The target, a DUF86 domain-containing protein from unclassified Caldilineaceae: MSEVDLKKRLWRLHIEDMIEFSEKVLAYTEGMDRKAFLADGLIYDATLRNLQLIGAAAMHVPIEVRQAQPEIPWHIFTGTCYHLVRSYLTINKSCVWDIIQEGVPDVLPVLRKLSDSESGKEN

The starting binder, a nanobody (VHH): QVQLVESGGGLVQPRGSLRLSCAASGFTSGRYFRSWYRQAPGKEREMVSTISYSGSYINYSDSVKGRFTISRDNAKNTVYLHMNSLKPEDTAVYYCNALTRGGTPWGQGTQVTVSS

In silico complex, binder last:
């Protein structure tokens, strides 16, 4: 087994992390509308932390792996991580809500498919 | 099934302008993040710009910031990419996609060629 093959298997741990953090975002915000979400400081903070963690995990996936999987919009999550870390004074709450309501639920099946197909297919 | 059709590509001179359109059709009216990607010959497909349904999220790659503008008309289910100050390096097939729970459908692409 080549070192390249070993690195490919190790990056799957970061995909599994992205899945876990995405599931937490969905669980924490289940049944909430935008007003309820923004009004609950504990849920808001915990959800933002997990959005940050999705982006951080995505940044640990090698660039060549990310480029080979254009169906996953890596930039939404890596860009969100960057924004939440650098620009806390100017967090766009509508942008955050759009990512929670659209980005995370829509990416999760694609991530699961990637995790399953790489781990089970050839070896 | 959501289907995407790009249009508006063509041959333009350097520093010229072009507007691409990506019309969505199908039987669902879901809310989607929509993106433009491009692929030059021999290169990987790269992100150009992305927009959320409300327009609150907009992102550009560094190579196009300040020159390209993404917008959407949700009544027409259409996303636009207005490209200004075009360079030969912008020559590529431009694809749009939508992030949906059923997958990430892609259009067939439209060729943009910036003459040298």
């Amino acid at each position: 087994m080549s070192e390249v093959d070993l690195k490919k298997r190790l990056w799957r741990l970061h995909i599994e992390d992205m899945i876990e953090f995405s599931e937490k975002v969905l669980a924490y915000t289940e049944g909430m509308d935008r007003k309820a979400f923004l009004a609950d400081g504990l849920i808001y903070d915990a959800t933002l932390r997990n959005l940050q963690l999705i982006g951080a995990a995505a940044m640990h996936v090698p660039i060549e792996v990310r480029q080979a999987q254009p169906e996953i919009p890596w930039h939404i999550f890596t860009g969100t991580c960057y924004h939440l870390v650098r620009s806390y004074l100017t967090i766009n709450k509508s942008c955050v809500w759009d990512i929670i309501q659209e980005g995370v639920p829509d990416v999760l099946p694609v991530l699961r498919k990637l995790s399953d197909s790489e781990s089970g297919k050839e070896n | 099934q959501v289907q995407l059709v790009e249009s508006g590509g063509g041959l333009v001179q350097p520093r010229g302008s072009l507007r691409l359109s990506c019309a969505a059709s199908g039987f669902t009216s879901g809310r989607y993040f929509r993106s433009w990607y491009r692929q030059a010959p021999g290169k990987e497909r790269e992100m150009v710009s992305t927009i959320s349904y409300s327009g609150s999220y907009i992102n550009y790659s560094d190579s196009v910031k300040g020159r390209f503008t993404i917008s959407r008309d949700n009544a027409k289910n259409t996303v636009y990419l207005h490209m200004n100050s075009l360079k030969p390096e912008d020559t590529a097939v431009y694809y749009c996609n939508a992030l949906t729970r059923g997958g990430t459908p892609w259009g067939q692409g439209t060729q943009v060629t910036v003459s040298s």

The site is mostly helical, with the target's Ile76, Cys95 and Ile99 offering a nonpolar surface beside His75 and the acidic Asp98, Glu102 and Asp106. All three binder CDR loops touch it, as do framework residues Met47 and Trp106. Numbering is sequential along each chain, not by an antibody scheme. Every structure and effect on binding here is computed, not measured.

## Variant 1: CDR3

R101Y/T104N is expected to hurt binding badly. Arg101 forms a salt bridge with target Asp106, and Thr104 hydrogen-bonds to the backbone of target Glu71. The variant has no dependable pose, and either swap could be responsible.

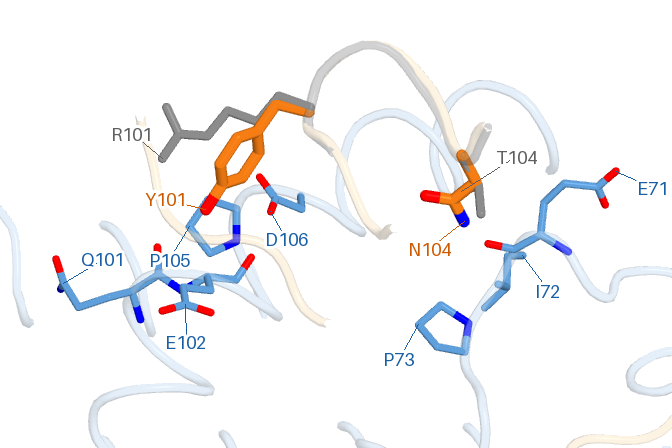
R101Y/T104N, overlaid on the earlier pose near target Glu71, Pro105 and Asp106, with old side chains gray, new ones orange and target residues blue. Here and below, any dashes link polar atoms that lie close in one sampled model; the discussion ignores those that don't recur across predictions.

## Variant 2: CDR2

With S52L/Y53K, predicted affinity falls sharply, and the model cannot place the binder reliably. Tyr53 only grazes target Glu102, whereas Ser52 hydrogen-bonds to target Asp98. Leucine is bulkier and has no hydroxyl, making it the likelier culprit.

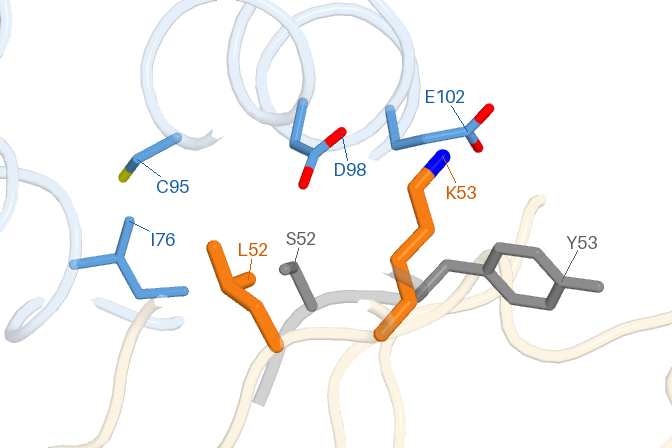
S52L/Y53K beside target Asp98 and Glu102.

## Variant 3: CDR2 and CDR3

Y57E/L99N comes out far behind in the prediction. Tyr57 covers the target's Ile76, Cys95 and Ile99, while Leu99 rests against target Pro73 and Asp106. Both become polar and no clear pose emerges, plausibly because nonpolar packing is lost.

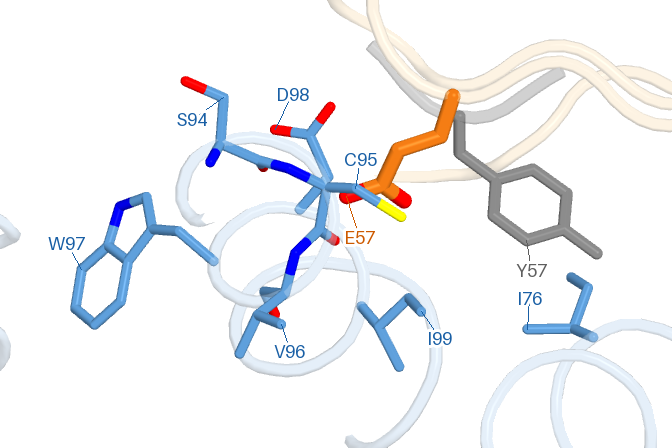
Y57E, overlaid on the earlier pose near target Ile76, Cys95 and Ile99.

## Variant 4: CDR1

Y32H is expected to help, and becomes the running best. Tyrosine hardly reaches target Glu102, but histidine hydrogen-bonds to target Asp106. Its ring nitrogen suits a carboxylate partner, which probably explains the gain.

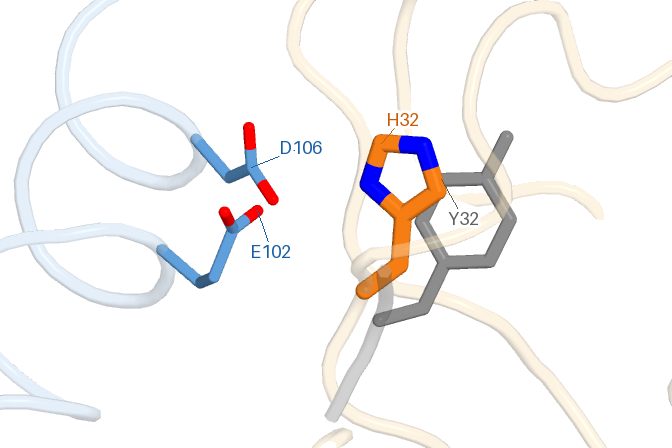
Y32H with target Glu102 and Asp106.

## Variant 5: CDR2

S56Y leaves predicted affinity about level and is not kept. Serine and tyrosine both lie against target Ser94, so the ring seems to fit without finding a new partner.

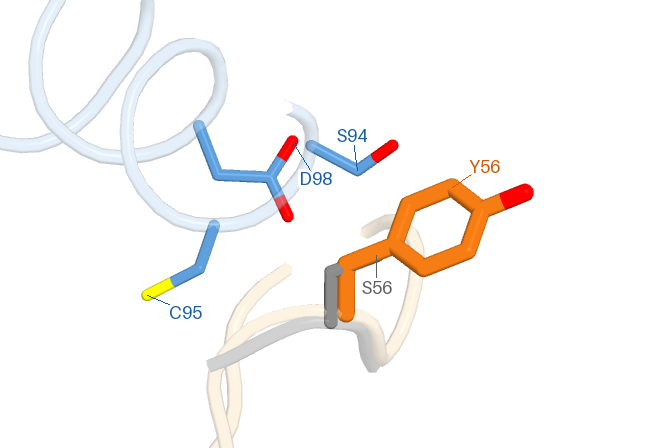
S56Y next to target Ser94.

## Variant 6: CDR1 and CDR2

F33Y/T50V is much less likely to bind, by the model, which settles on no pose. Phe33 sits among the target's Ile76, Asp98, Ile99, Glu102 and Gly103, where an added hydroxyl may lack room. Valine also cannot make Thr50's hydrogen bond to target His75, so the cause remains open.

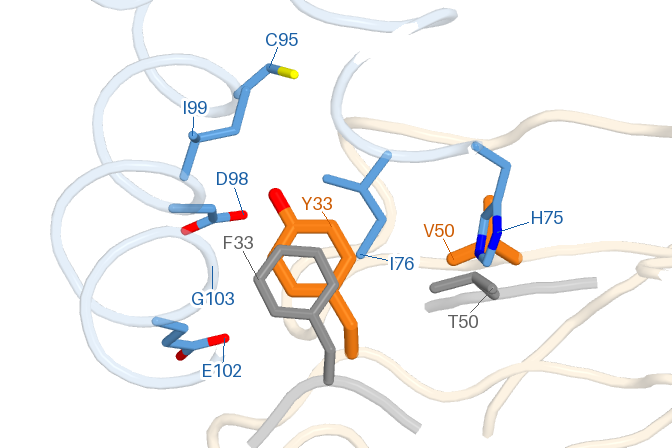
F33Y/T50V amid target His75, Ile76 and Ile99.

## Variant 7: CDR2

S54E/S56G ranks higher in the prediction and joins Y32H in the running best. Ser54's hydrogen bond to target Asp98 and Ser56's contact with target Ser94 give way to main-chain hydrogen bonds: Glu54 to target Glu102, and both Gly56 and Tyr57 to Asp98. Arg101 also reaches target Pro109. Glycine may let the loop turn its backbone toward these acids, though neither swap is tested alone.

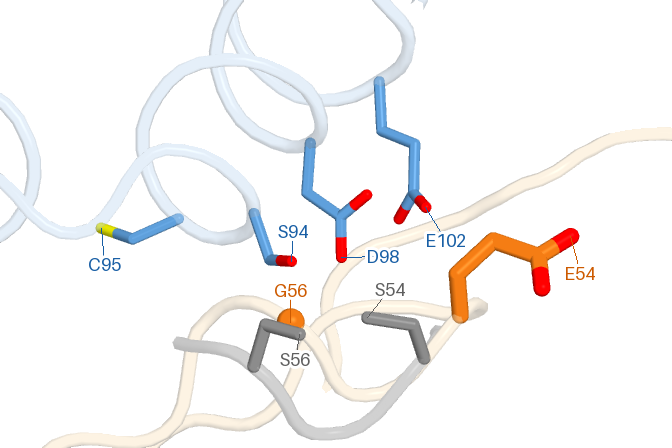
S54E/S56G with target Ser94, Asp98 and Glu102.

## Variant 8: CDR1 and CDR2

Predicted affinity drops steeply with F33M/T50E. The binder docks differently, with Met33 against target Arg12 and Glu50 in a salt bridge with target Arg9. These contacts apparently cannot replace the original ones around target His75, Ile76 and Ile99.

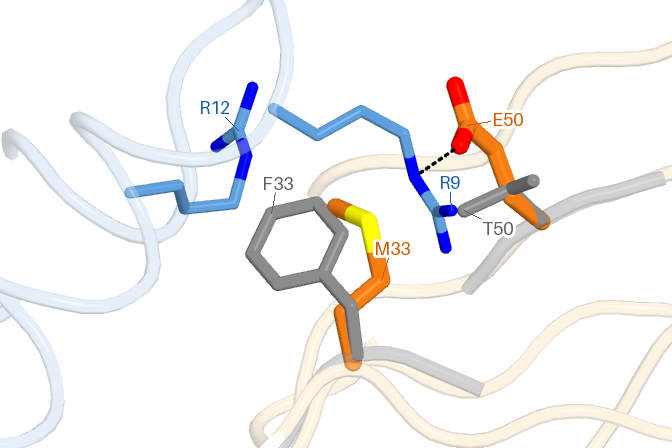
F33M/T50E near target Arg9 and Arg12, with the old binder overlaid on the new pose.

## Variant 9: CDR3

L99D/R101A is expected to hurt. Asp99 still touches target Pro73 and hydrogen-bonds to target His75, but loses leucine's contacts with target Asp106 and Val107. Ala101 trades the Asp106 salt bridge for a backbone hydrogen bond and packing there and on target Val107 and Val110. Meanwhile His32 loses its hydrogen bond and Phe33 some packing, suggesting that the disturbance spreads to CDR1.

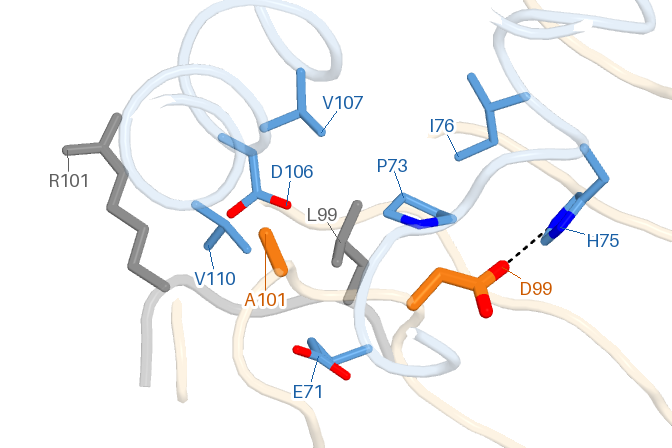
L99D/R101A near target Pro73, His75 and Asp106, with the old binder overlaid on the new pose.

## Variant 10: CDR2

Y57N ranks far lower in the prediction. Asparagine still touches target Cys95 and Ile99, but loses target Ile76 and the backbone bond to target Asp98. New hydrogen bonds from Asn59 to target Thr80 and Arg101 to the backbone of target Pro105 do not compensate. A small amide seems a poor cover for this nonpolar patch.

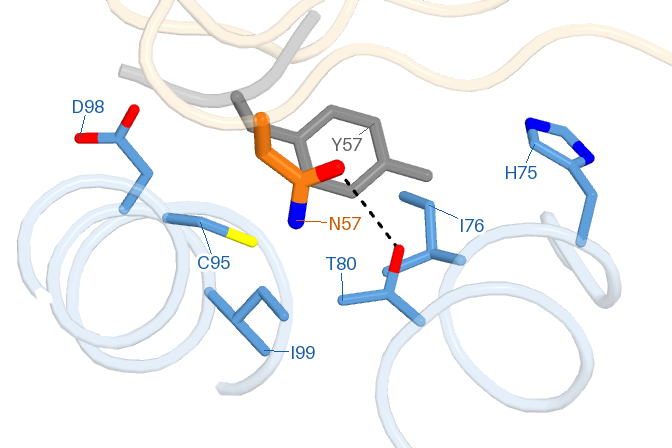
Y57N with target Ile76, Cys95 and Ile99.

## Variant 11: CDR1 and CDR2

F33A/G56S is much less likely to bind, by the model, and its placement is uncertain. Alanine removes the ring that spans target Ile76 and Ile99, while serine replaces the glycine bonded to target Asp98. Earlier designs dock with Ser56, so the missing ring is the stronger suspect.

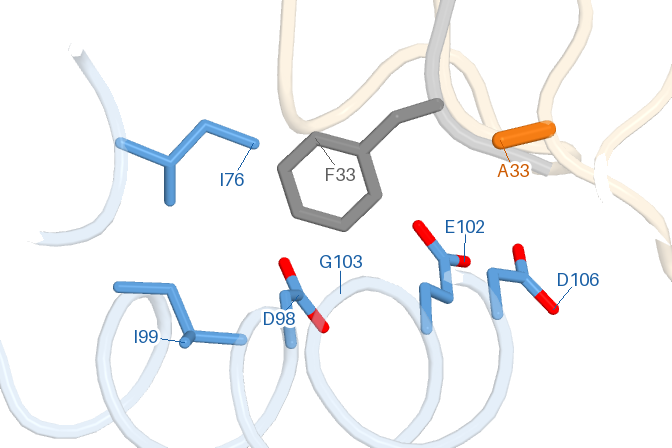
F33A facing target Ile76, Ile99 and Gly103.

## Variant 12: CDR2

S52A/Y57W falls far behind in the prediction. Ala52 loses serine's hold on target Asp98. Trp57 keeps target Cys95 and Ile99, but neither target Ile76 nor the backbone bond to Asp98. Glu54's bond to target Glu102 and Arg101's contact with target Pro109 also go. Tyr37 and Thr50 gain packing on target His75, apparently too little to offset these losses.

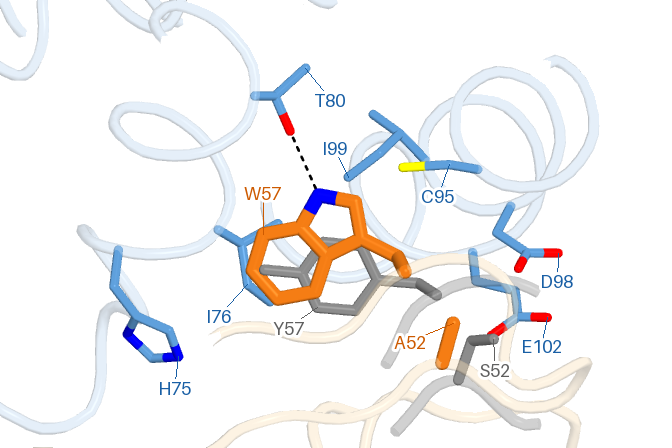
S52A/Y57W with target Ile76, Cys95, Asp98 and Ile99.

## Variant 13: CDR2

Y57L makes little difference to predicted affinity, so tyrosine stays. Leucine loses the backbone bond to target Asp98 yet covers target Ile76, Cys95 and Ile99. Since Asn57 loses that bond too, nonpolar coverage that includes Ile76 appears to matter more than the bond or an aromatic ring.

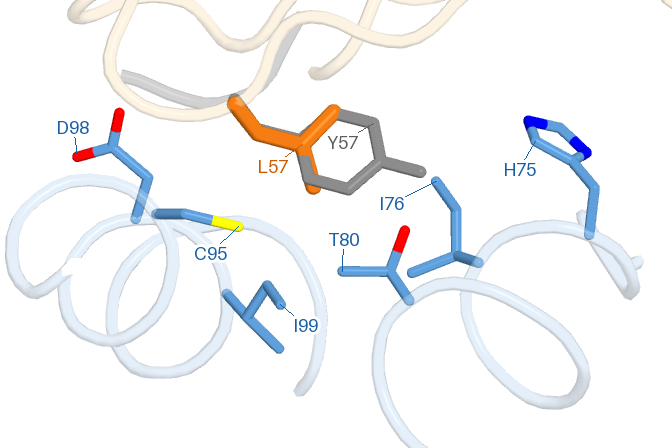
Y57L against target Ile76, Cys95 and Ile99.

## Variant 14: CDR2 and CDR3

G55N/R101S roughly ties with the running best in the prediction and is not adopted. Position 55 skims target Asp98 either way. Ser101 gives up arginine's packing and salt bridge, bonding to target Asp106 through its backbone instead. Tyr57 exchanges its Asp98 bond for contacts with target Thr80, and Thr50 packs against target His75. The salt bridge thus looks replaceable.

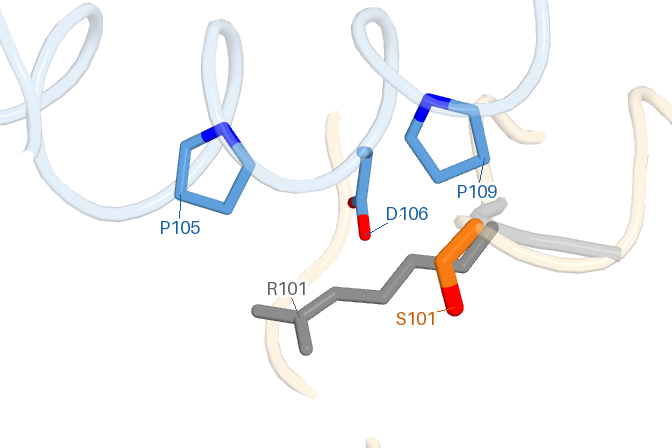
R101S near target Pro105, Asp106 and Pro109.

## Variant 15: CDR1 and CDR2

S35R/G56S is expected to hurt greatly, and yields no trustworthy pose. Ser35 only brushes target His75, but a long, charged arginine may crowd the interface. Serine at 56 may also disturb glycine's backbone bond to target Asp98.

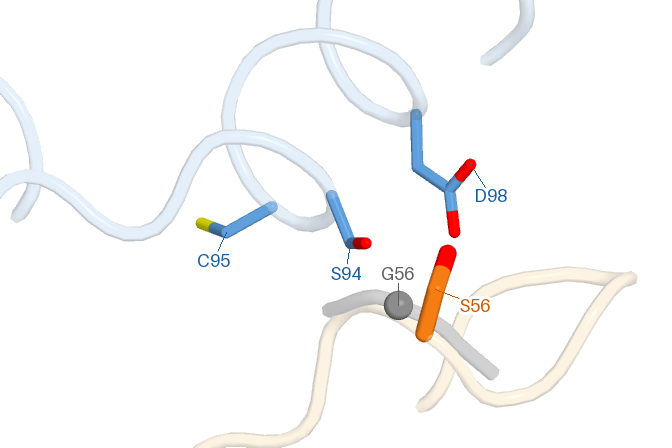
G56S, overlaid on the earlier pose near target Ser94 and Asp98.

## Variant 16: CDR2

With S52Q, predicted affinity plunges and docking becomes unreliable. Glutamine can donate hydrogen bonds, but is probably too long to meet target Asp98 as serine does. Together with the leucine and alanine variants, this suggests a need for both small size and a hydroxyl.

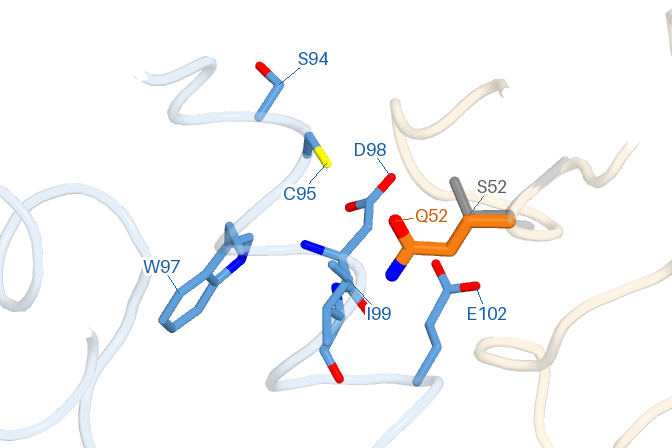
S52Q, overlaid on the earlier pose near target Asp98.

## Variant 17: CDR1 and CDR2

R31K/Y57K ranks much lower in the prediction, without a settled pose. Arg31 has only glancing contact with target Glu102 and Asp106, and lysine preserves its charge. A charge on the nonpolar patch under Tyr57 is the more plausible problem.

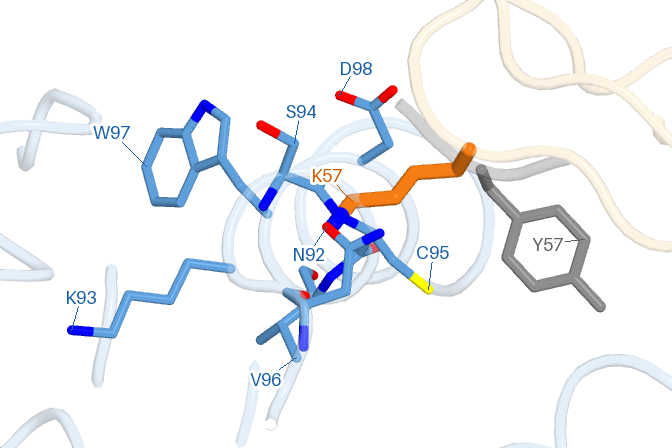
Y57K, overlaid on the earlier pose near target Ser94, Cys95 and Asp98.

## Variant 18: CDR1 and CDR3

R31Y/R101Y comes out far behind in the prediction. Tyr31 packs against target Glu102, while Tyr101 keeps only target Pro109, losing Pro105 and Asp106. Tyr57 gains contacts with target Thr80, and Thr50 with target His75. Unlike Ser101, tyrosine makes no substitute bond to Asp106, which may matter, as may removing two positive charges beside an acidic surface.

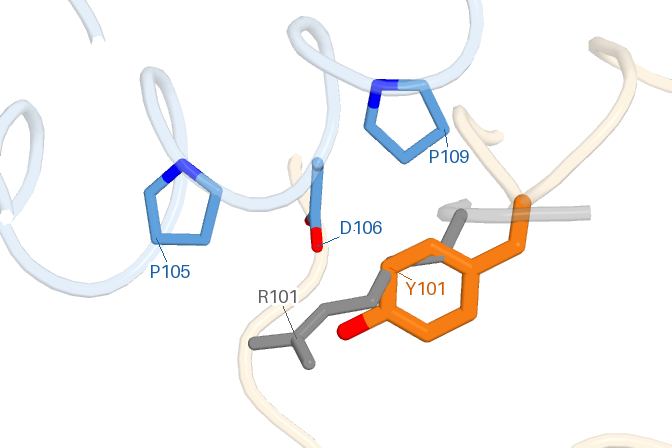
R101Y with target Pro105, Asp106 and Pro109.

## Variant 19: CDR1

F33D is far less likely to bind, by the model, and has no convincing pose. Aspartate removes the ring from target Ile76 and Ile99 and brings negative charge near target Asp98 and Glu102. Lost packing and repulsion probably both contribute.

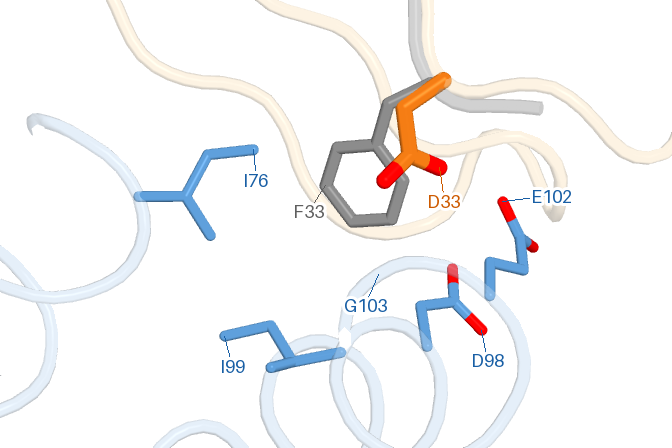
F33D, overlaid on the earlier pose near target Ile76, Asp98, Ile99 and Glu102.

## The final design and its target

The best design overall carries Y32H/S54E/S56G. It ranks far above the start in the prediction, and its interface is modelled with confidence.

Its sequence: QVQLVESGGGLVQPRGSLRLSCAASGFTSGRHFRSWYRQAPGKEREMVSTISYEGGYINYSDSVKGRFTISRDNAKNTVYLHMNSLKPEDTAVYYCNALTRGGTPWGQGTQVTVSS

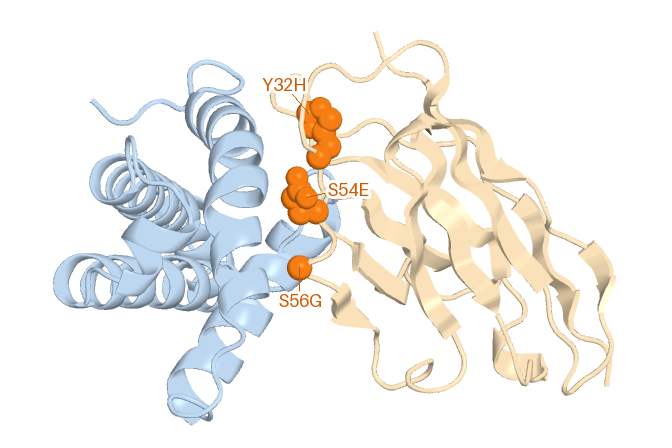
The final complex, target pale blue and binder pale orange, with side chains that differ from the start as orange spheres.

The predictions favor nonpolar cover for the target's Ile76, Cys95 and Ile99: phenylalanine at binder position 33, and tyrosine or leucine at 57. Along the target's acidic helix they favor well-placed hydrogen bonds, from a small Ser52 to Asp98, from His32 to Asp106, and from the backbone of a CDR2 loop carrying Glu54 and Gly56 to Asp98 and Glu102.

Arg101 pairs with target Asp106, although a variant with serine there holds level. Thr50 and Leu99 are sensible to retain, though neither is tested alone. The predictions argue against replacing Phe33, putting a charge or small polar side chain at 57, enlarging Ser52, or leaving position 101 without a bond to Asp106.